A minibinder against HPr, swap by swap

We start with a helical minibinder of 71 residues, which rests its first, third and fourth helices against the phosphocarrier protein HPr from Clostridia. Every structure and binding effect here is computed, and none is measured.

Here is the target: MVTEKITVLNPSGLHARPASNFVQTTGQFKSTVHFSKGGNIYNGKSILSVLSACVKYKDEIELQINGSDENKALDFISAAIKNGLGEEIKG

And here is the starting binder: SHVSMRELKRAFRNLARHLKAGRVKEGARLFKRKKREFSKRDAPAGMAMELILGLLADGSAETLISFAENR

From the binder's first helix, M5, K9 and F12 gather around target L48, with M5 also reaching S49 and F12 reaching I47. From the third, A48, L51 and I52 meet the target's own L51, while L55 lies against target A16 and S20, and D58 forms a salt bridge with target R17. From the fourth, F67 covers target S20, V23, Q24 and I47. We compare each design with the best so far, which we call the template.

Our first design swaps F to Q at position 12, and is predicted to associate less readily than the template. The phenylalanine ring lies on target I47 and L48, whereas the glutamine variant has no reliable placement. A polar amide is probably a poor partner for those two hydrocarbon side chains.

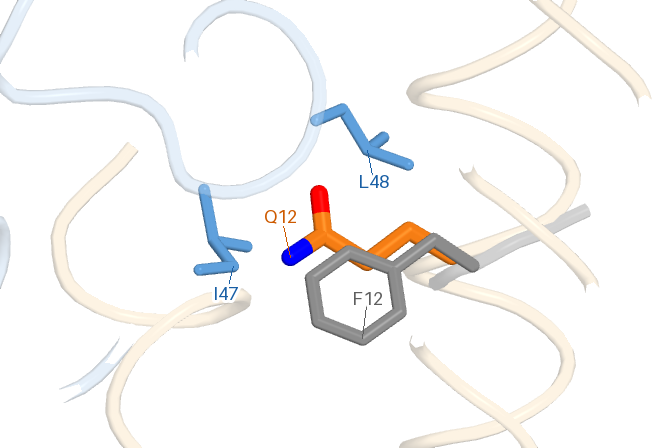
F to Q at position 12 beside target I47 and L48, with the old side chain gray, the new one orange and target residues blue. The close-ups each come from a single predicted structure, whose polar contacts are dashed; the text counts only contacts that most of the models share.

Next, L to D at position 8 hurts predicted binding badly. The leucine only grazes target L48 and S52, yet with aspartate no convincing complex emerges. Such light contacts hardly explain the loss, though a charge here may disturb the binder's own packing.

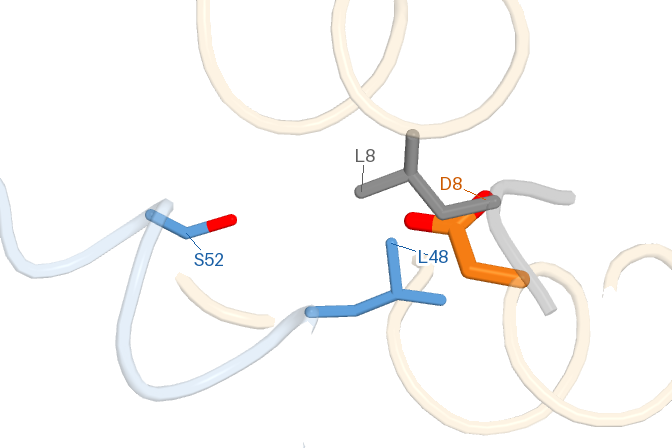
L to D at position 8, overlaid on the earlier pose, with target L48 and S52.

If the binder takes R to P at position 71, the complex is expected to be more stable. Arginine at this end of the chain just brushes target S46, while proline makes a backbone hydrogen bond to it. Its ring may steady the tail, apparently outweighing the contact that binder M5 loses with target S49. This becomes our template.

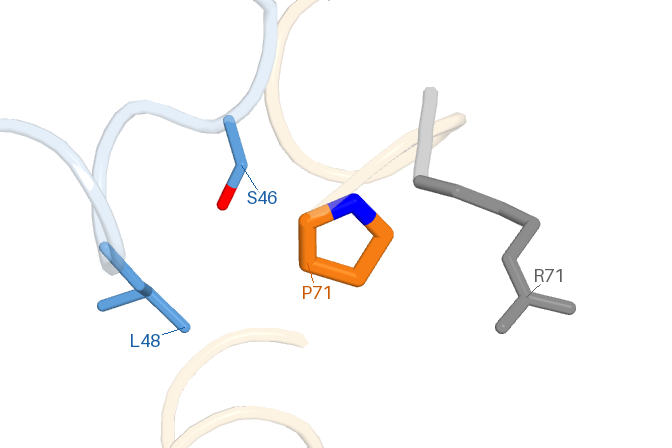
R to P at position 71 near target S46 and L48, with the old binder overlaid on the new pose.

Now we pair I to S at position 52 with D to Y at position 58, and predicted affinity falls steeply. The swaps remove an isoleucine that touches target I47 and L51 and the charge that pairs with target R17. The binder can no longer be placed with confidence, and we cannot divide the blame.

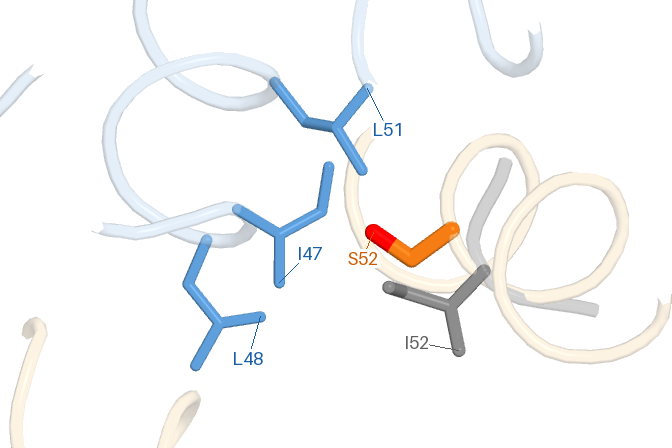
I to S at position 52, overlaid on the earlier pose, with target I47, L48 and L51.

The binder with A to T at position 48 is predicted to underperform the template by a wide margin. Alanine sets its methyl group against target L51, and threonine leaves the binding arrangement uncertain. There may be no room for a branched, partly polar side chain.

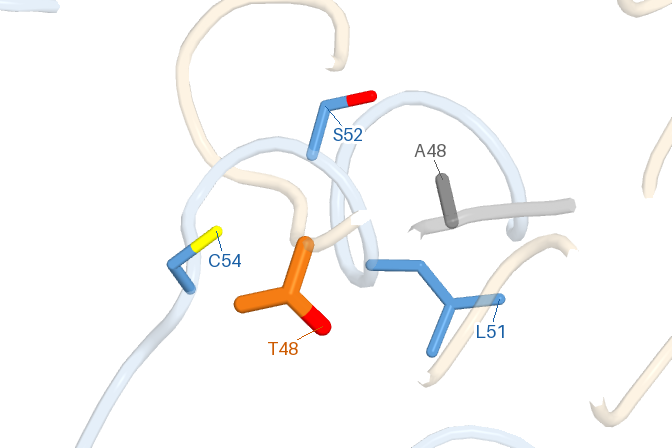
A to T at position 48, overlaid on the earlier pose, with target L51, S52 and C54.

With F to M at position 67, the modelled partners associate far less readily. Methionine still reaches target S20, V23 and I47, but loses Q24. It is hydrophobic too, so the likely difference is shape, with a flexible chain replacing a broad, rigid ring.

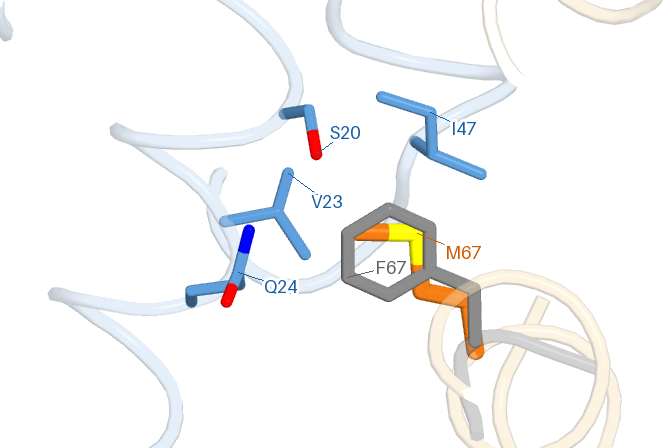
F to M at position 67, with target S20, V23, Q24 and I47.

Swapping F to L at position 67 does heavy damage to predicted binding. Of the ring's four partners, leucine keeps target V23 and I47. Binder I52 also loses target I47, and binder T63 loses target Q24, suggesting that the ring helps seat its neighbours.

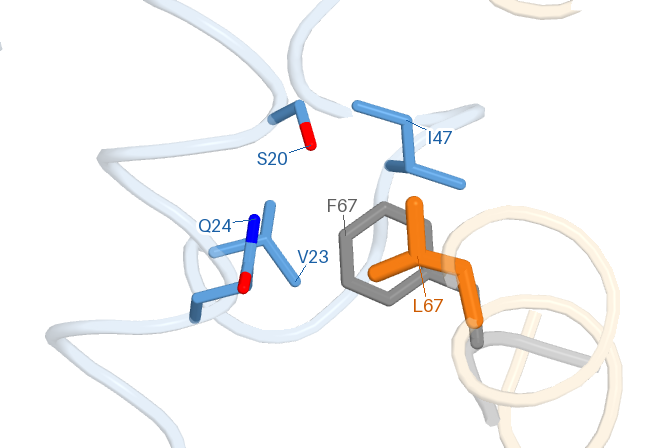
F to L at position 67, with target S20, V23, Q24 and I47.

Give the binder S to E at position 60, and the computed complex is more stable. Serine has no lasting contact with the target, but the longer, negatively charged glutamate forms a salt bridge with target R17. That arginine now has a second acidic partner alongside binder D58, which plausibly explains the gain. We carry E60 forward.

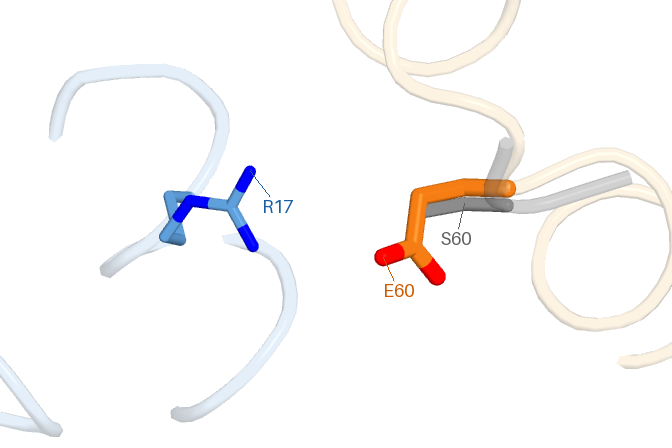
S to E at position 60, with target R17.

For L to S at position 51, predicted affinity rises. Both side chains lie against target A16 and L51, so the contacts offer no clear explanation. Perhaps a smaller residue fits this spot more comfortably. The serine joins the template.

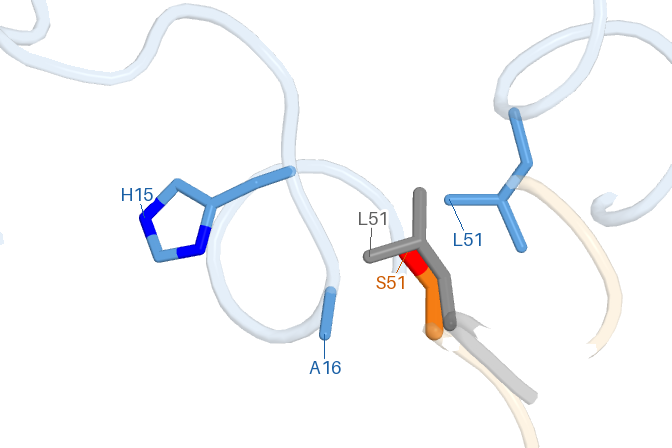
L to S at binder position 51, with target H15, A16 and L51.

The design with P to S at position 44 roughly matches the template in predicted binding. Proline rests on target C54, and serine only skims it. That contact seems to count for little here, and the template stays as it is.

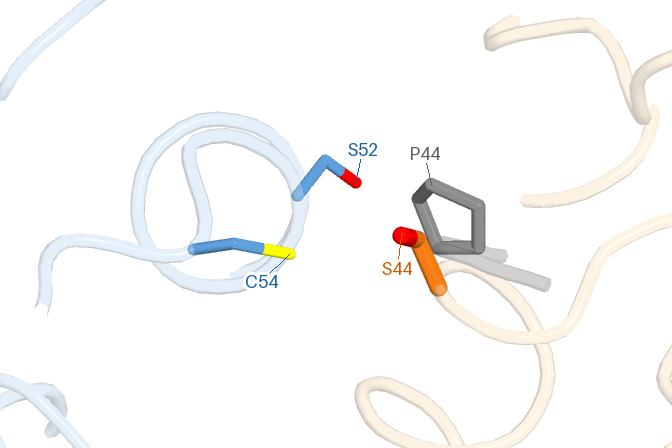
P to S at position 44, with target S52 and C54.

With S to R at position 66, the binder is expected to associate about as readily as before. Serine makes no steady contact, and the long arginine manages only a glancing touch on target Q24, apparently too little to matter. We keep the serine.

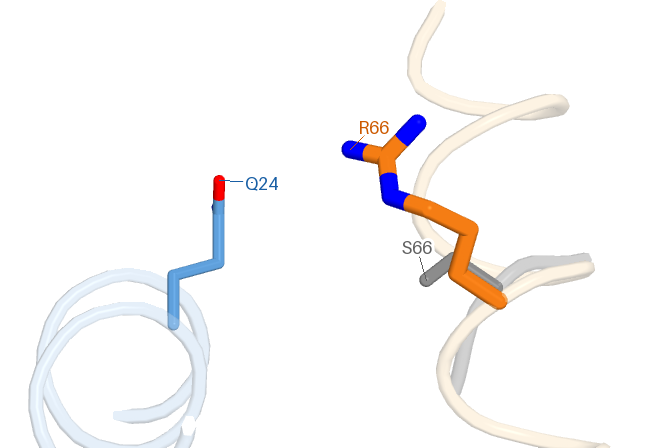
S to R at position 66, with target Q24.

The swap of G to E at position 54 hurts predicted binding severely. Glycine has no regular partner, whereas glutamate presses on target A16, and the binder shifts. Binder M47 picks up target L51 and S52, and binder S51 gains a hydrogen bond to the backbone of target A16. But binder A48 and I52 both lose target L51, and binder L55 loses target S20. The lost packing probably outweighs the gains, and the template is unchanged.

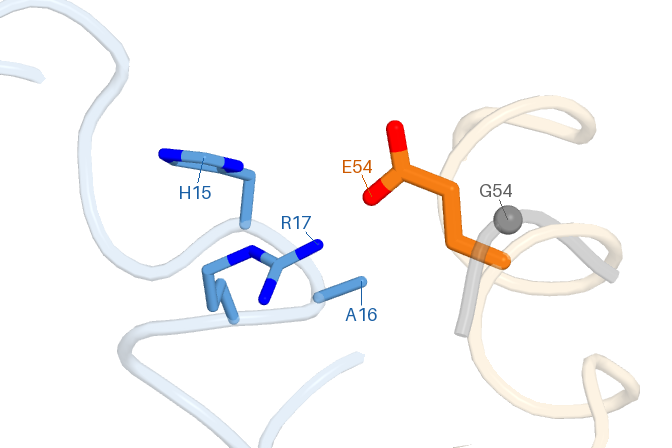
G to E at position 54, with target H15, A16 and R17.

If we swap M to R at position 5, the modelled complex is about as stable as before. Methionine sits on target L48, while arginine lightly touches L48, S49 and S52. Binder L8 takes up contact with target L48 as binder K9 lets go, so the changes may cancel. Methionine stays.

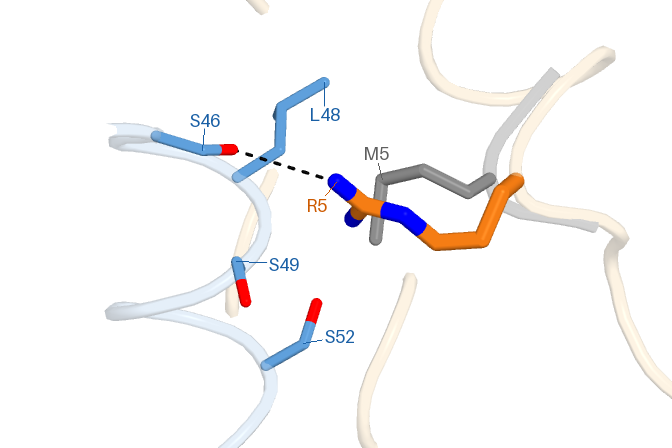
M to R at position 5, with target S46, L48, S49 and S52.

For L to M at position 55, computed affinity drops sharply. Leucine fits against target A16 and S20, and the methionine variant finds no dependable pose. Since both are hydrophobic, this site probably depends on leucine's compact, branched shape.

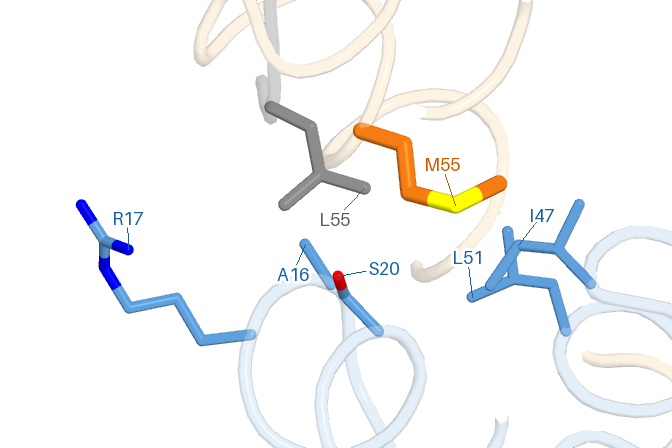
L to M at position 55, overlaid on the earlier pose, with target A16, R17, S20, I47 and L51.

The design combining P to K at position 44 with G to E at position 54 is predicted to outbind the template. Lysine lies on target C54, as proline does. Glutamate adds packing on target A16, and binder S51 again hydrogen bonds to that residue's backbone, this time without the packing losses. The same glutamate is very costly alone, so lysine may let the third helix accommodate it. We have no design with lysine alone, and we carry both forward as a pair.

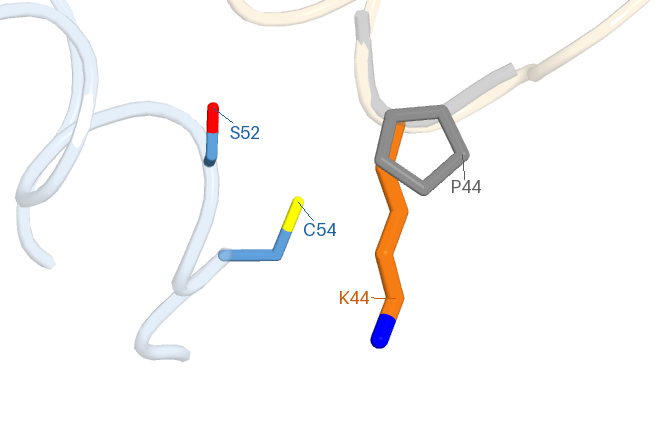
P to K at position 44, with target S52 and C54.

With F to S at position 67, the binder is predicted to associate far less readily. The ring's broad coverage shrinks to a faint touch on target I47. Binder P71 gains contact with target L48, but that seems small compensation for an uncovered hydrophobic patch.

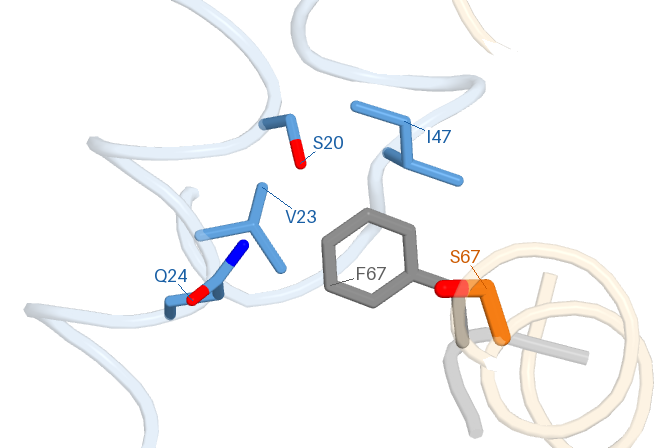
F to S at position 67, with target S20, V23, Q24 and I47.

Changing S to T at position 51 hurts modelled binding. Threonine keeps target A16 and L51 and adds H15, but gives up the hydrogen bond to the A16 backbone. Binder E54 also loses target A16, and binder L55 loses its packing on target R17. The extra methyl group probably crowds the site, which fits serine's advantage over leucine.

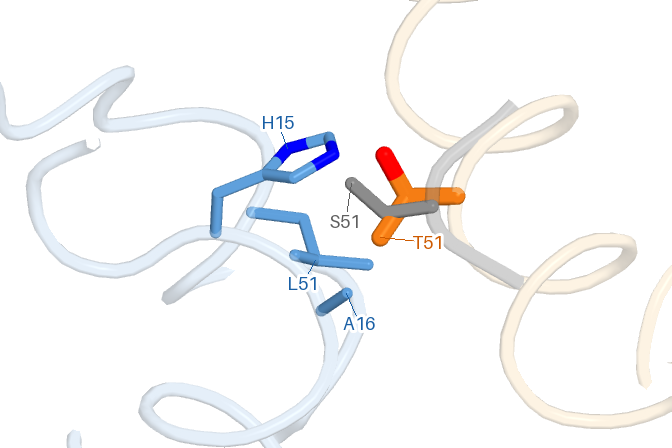
S to T at binder position 51, with target H15, A16 and L51.

Given D to T at position 58, the complex is expected to be about as stable as the template's. The salt bridge to target R17 becomes a hydrogen bond, which may suffice while binder E60 supplies a negative charge. We retain the aspartate.

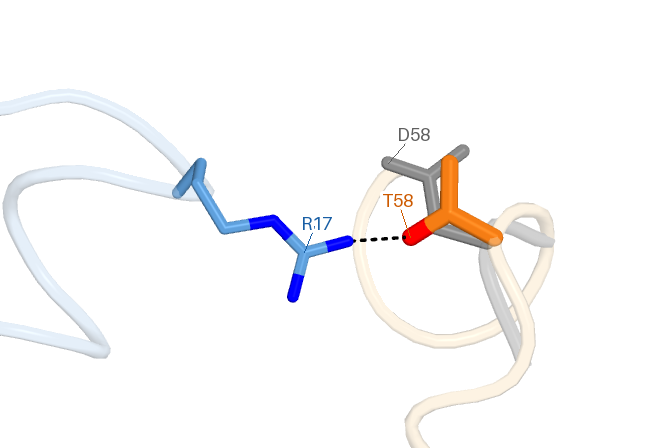
D to T at position 58, with target R17.

The best design overall therefore carries K44, S51, E54, E60 and P71. It is predicted to bind far better than the start, and its interface is modelled with confidence.

Here is its sequence: SHVSMRELKRAFRNLARHLKAGRVKEGARLFKRKKREFSKRDAKAGMAMESILELLADGEAETLISFAENP

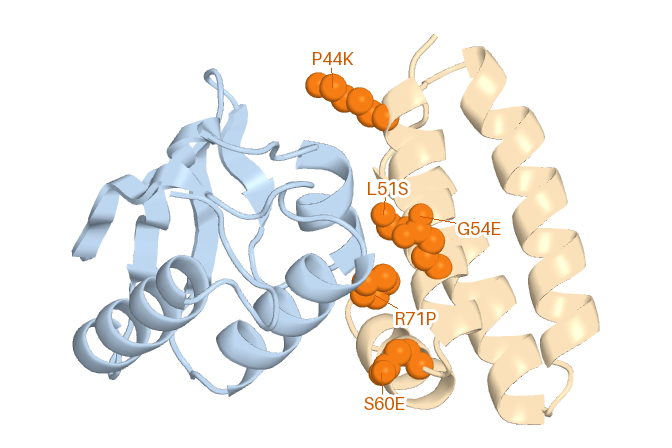
The whole final complex, with the target pale blue, the binder pale orange and side chains that differ from the start as orange spheres.

So what does this target want? The predictions favor closely fitted hydrophobic side chains on the binder: F12 on target I47 and L48, a small A48 on target L51, L55 on target A16 and S20, and an aromatic F67 across target S20, V23, Q24 and I47. Binder I52 also meets target L51, though it is never tested alone.

Around that core, they favor an acidic E60 facing target R17, supported by aspartate or threonine at binder position 58. They also favor a small S51 that can hydrogen bond to the backbone of target A16, P71 beside target S46, and K44 together with E54. Binder positions 5 and 66 each tolerate arginine.

They warn against glutamine at binder position 12, aspartate at 8, extra bulk at 48 or 51, and E54 without K44. And at positions 55 and 67, they favor keeping the shape, because even the hydrophobic substitutes carry a large predicted cost.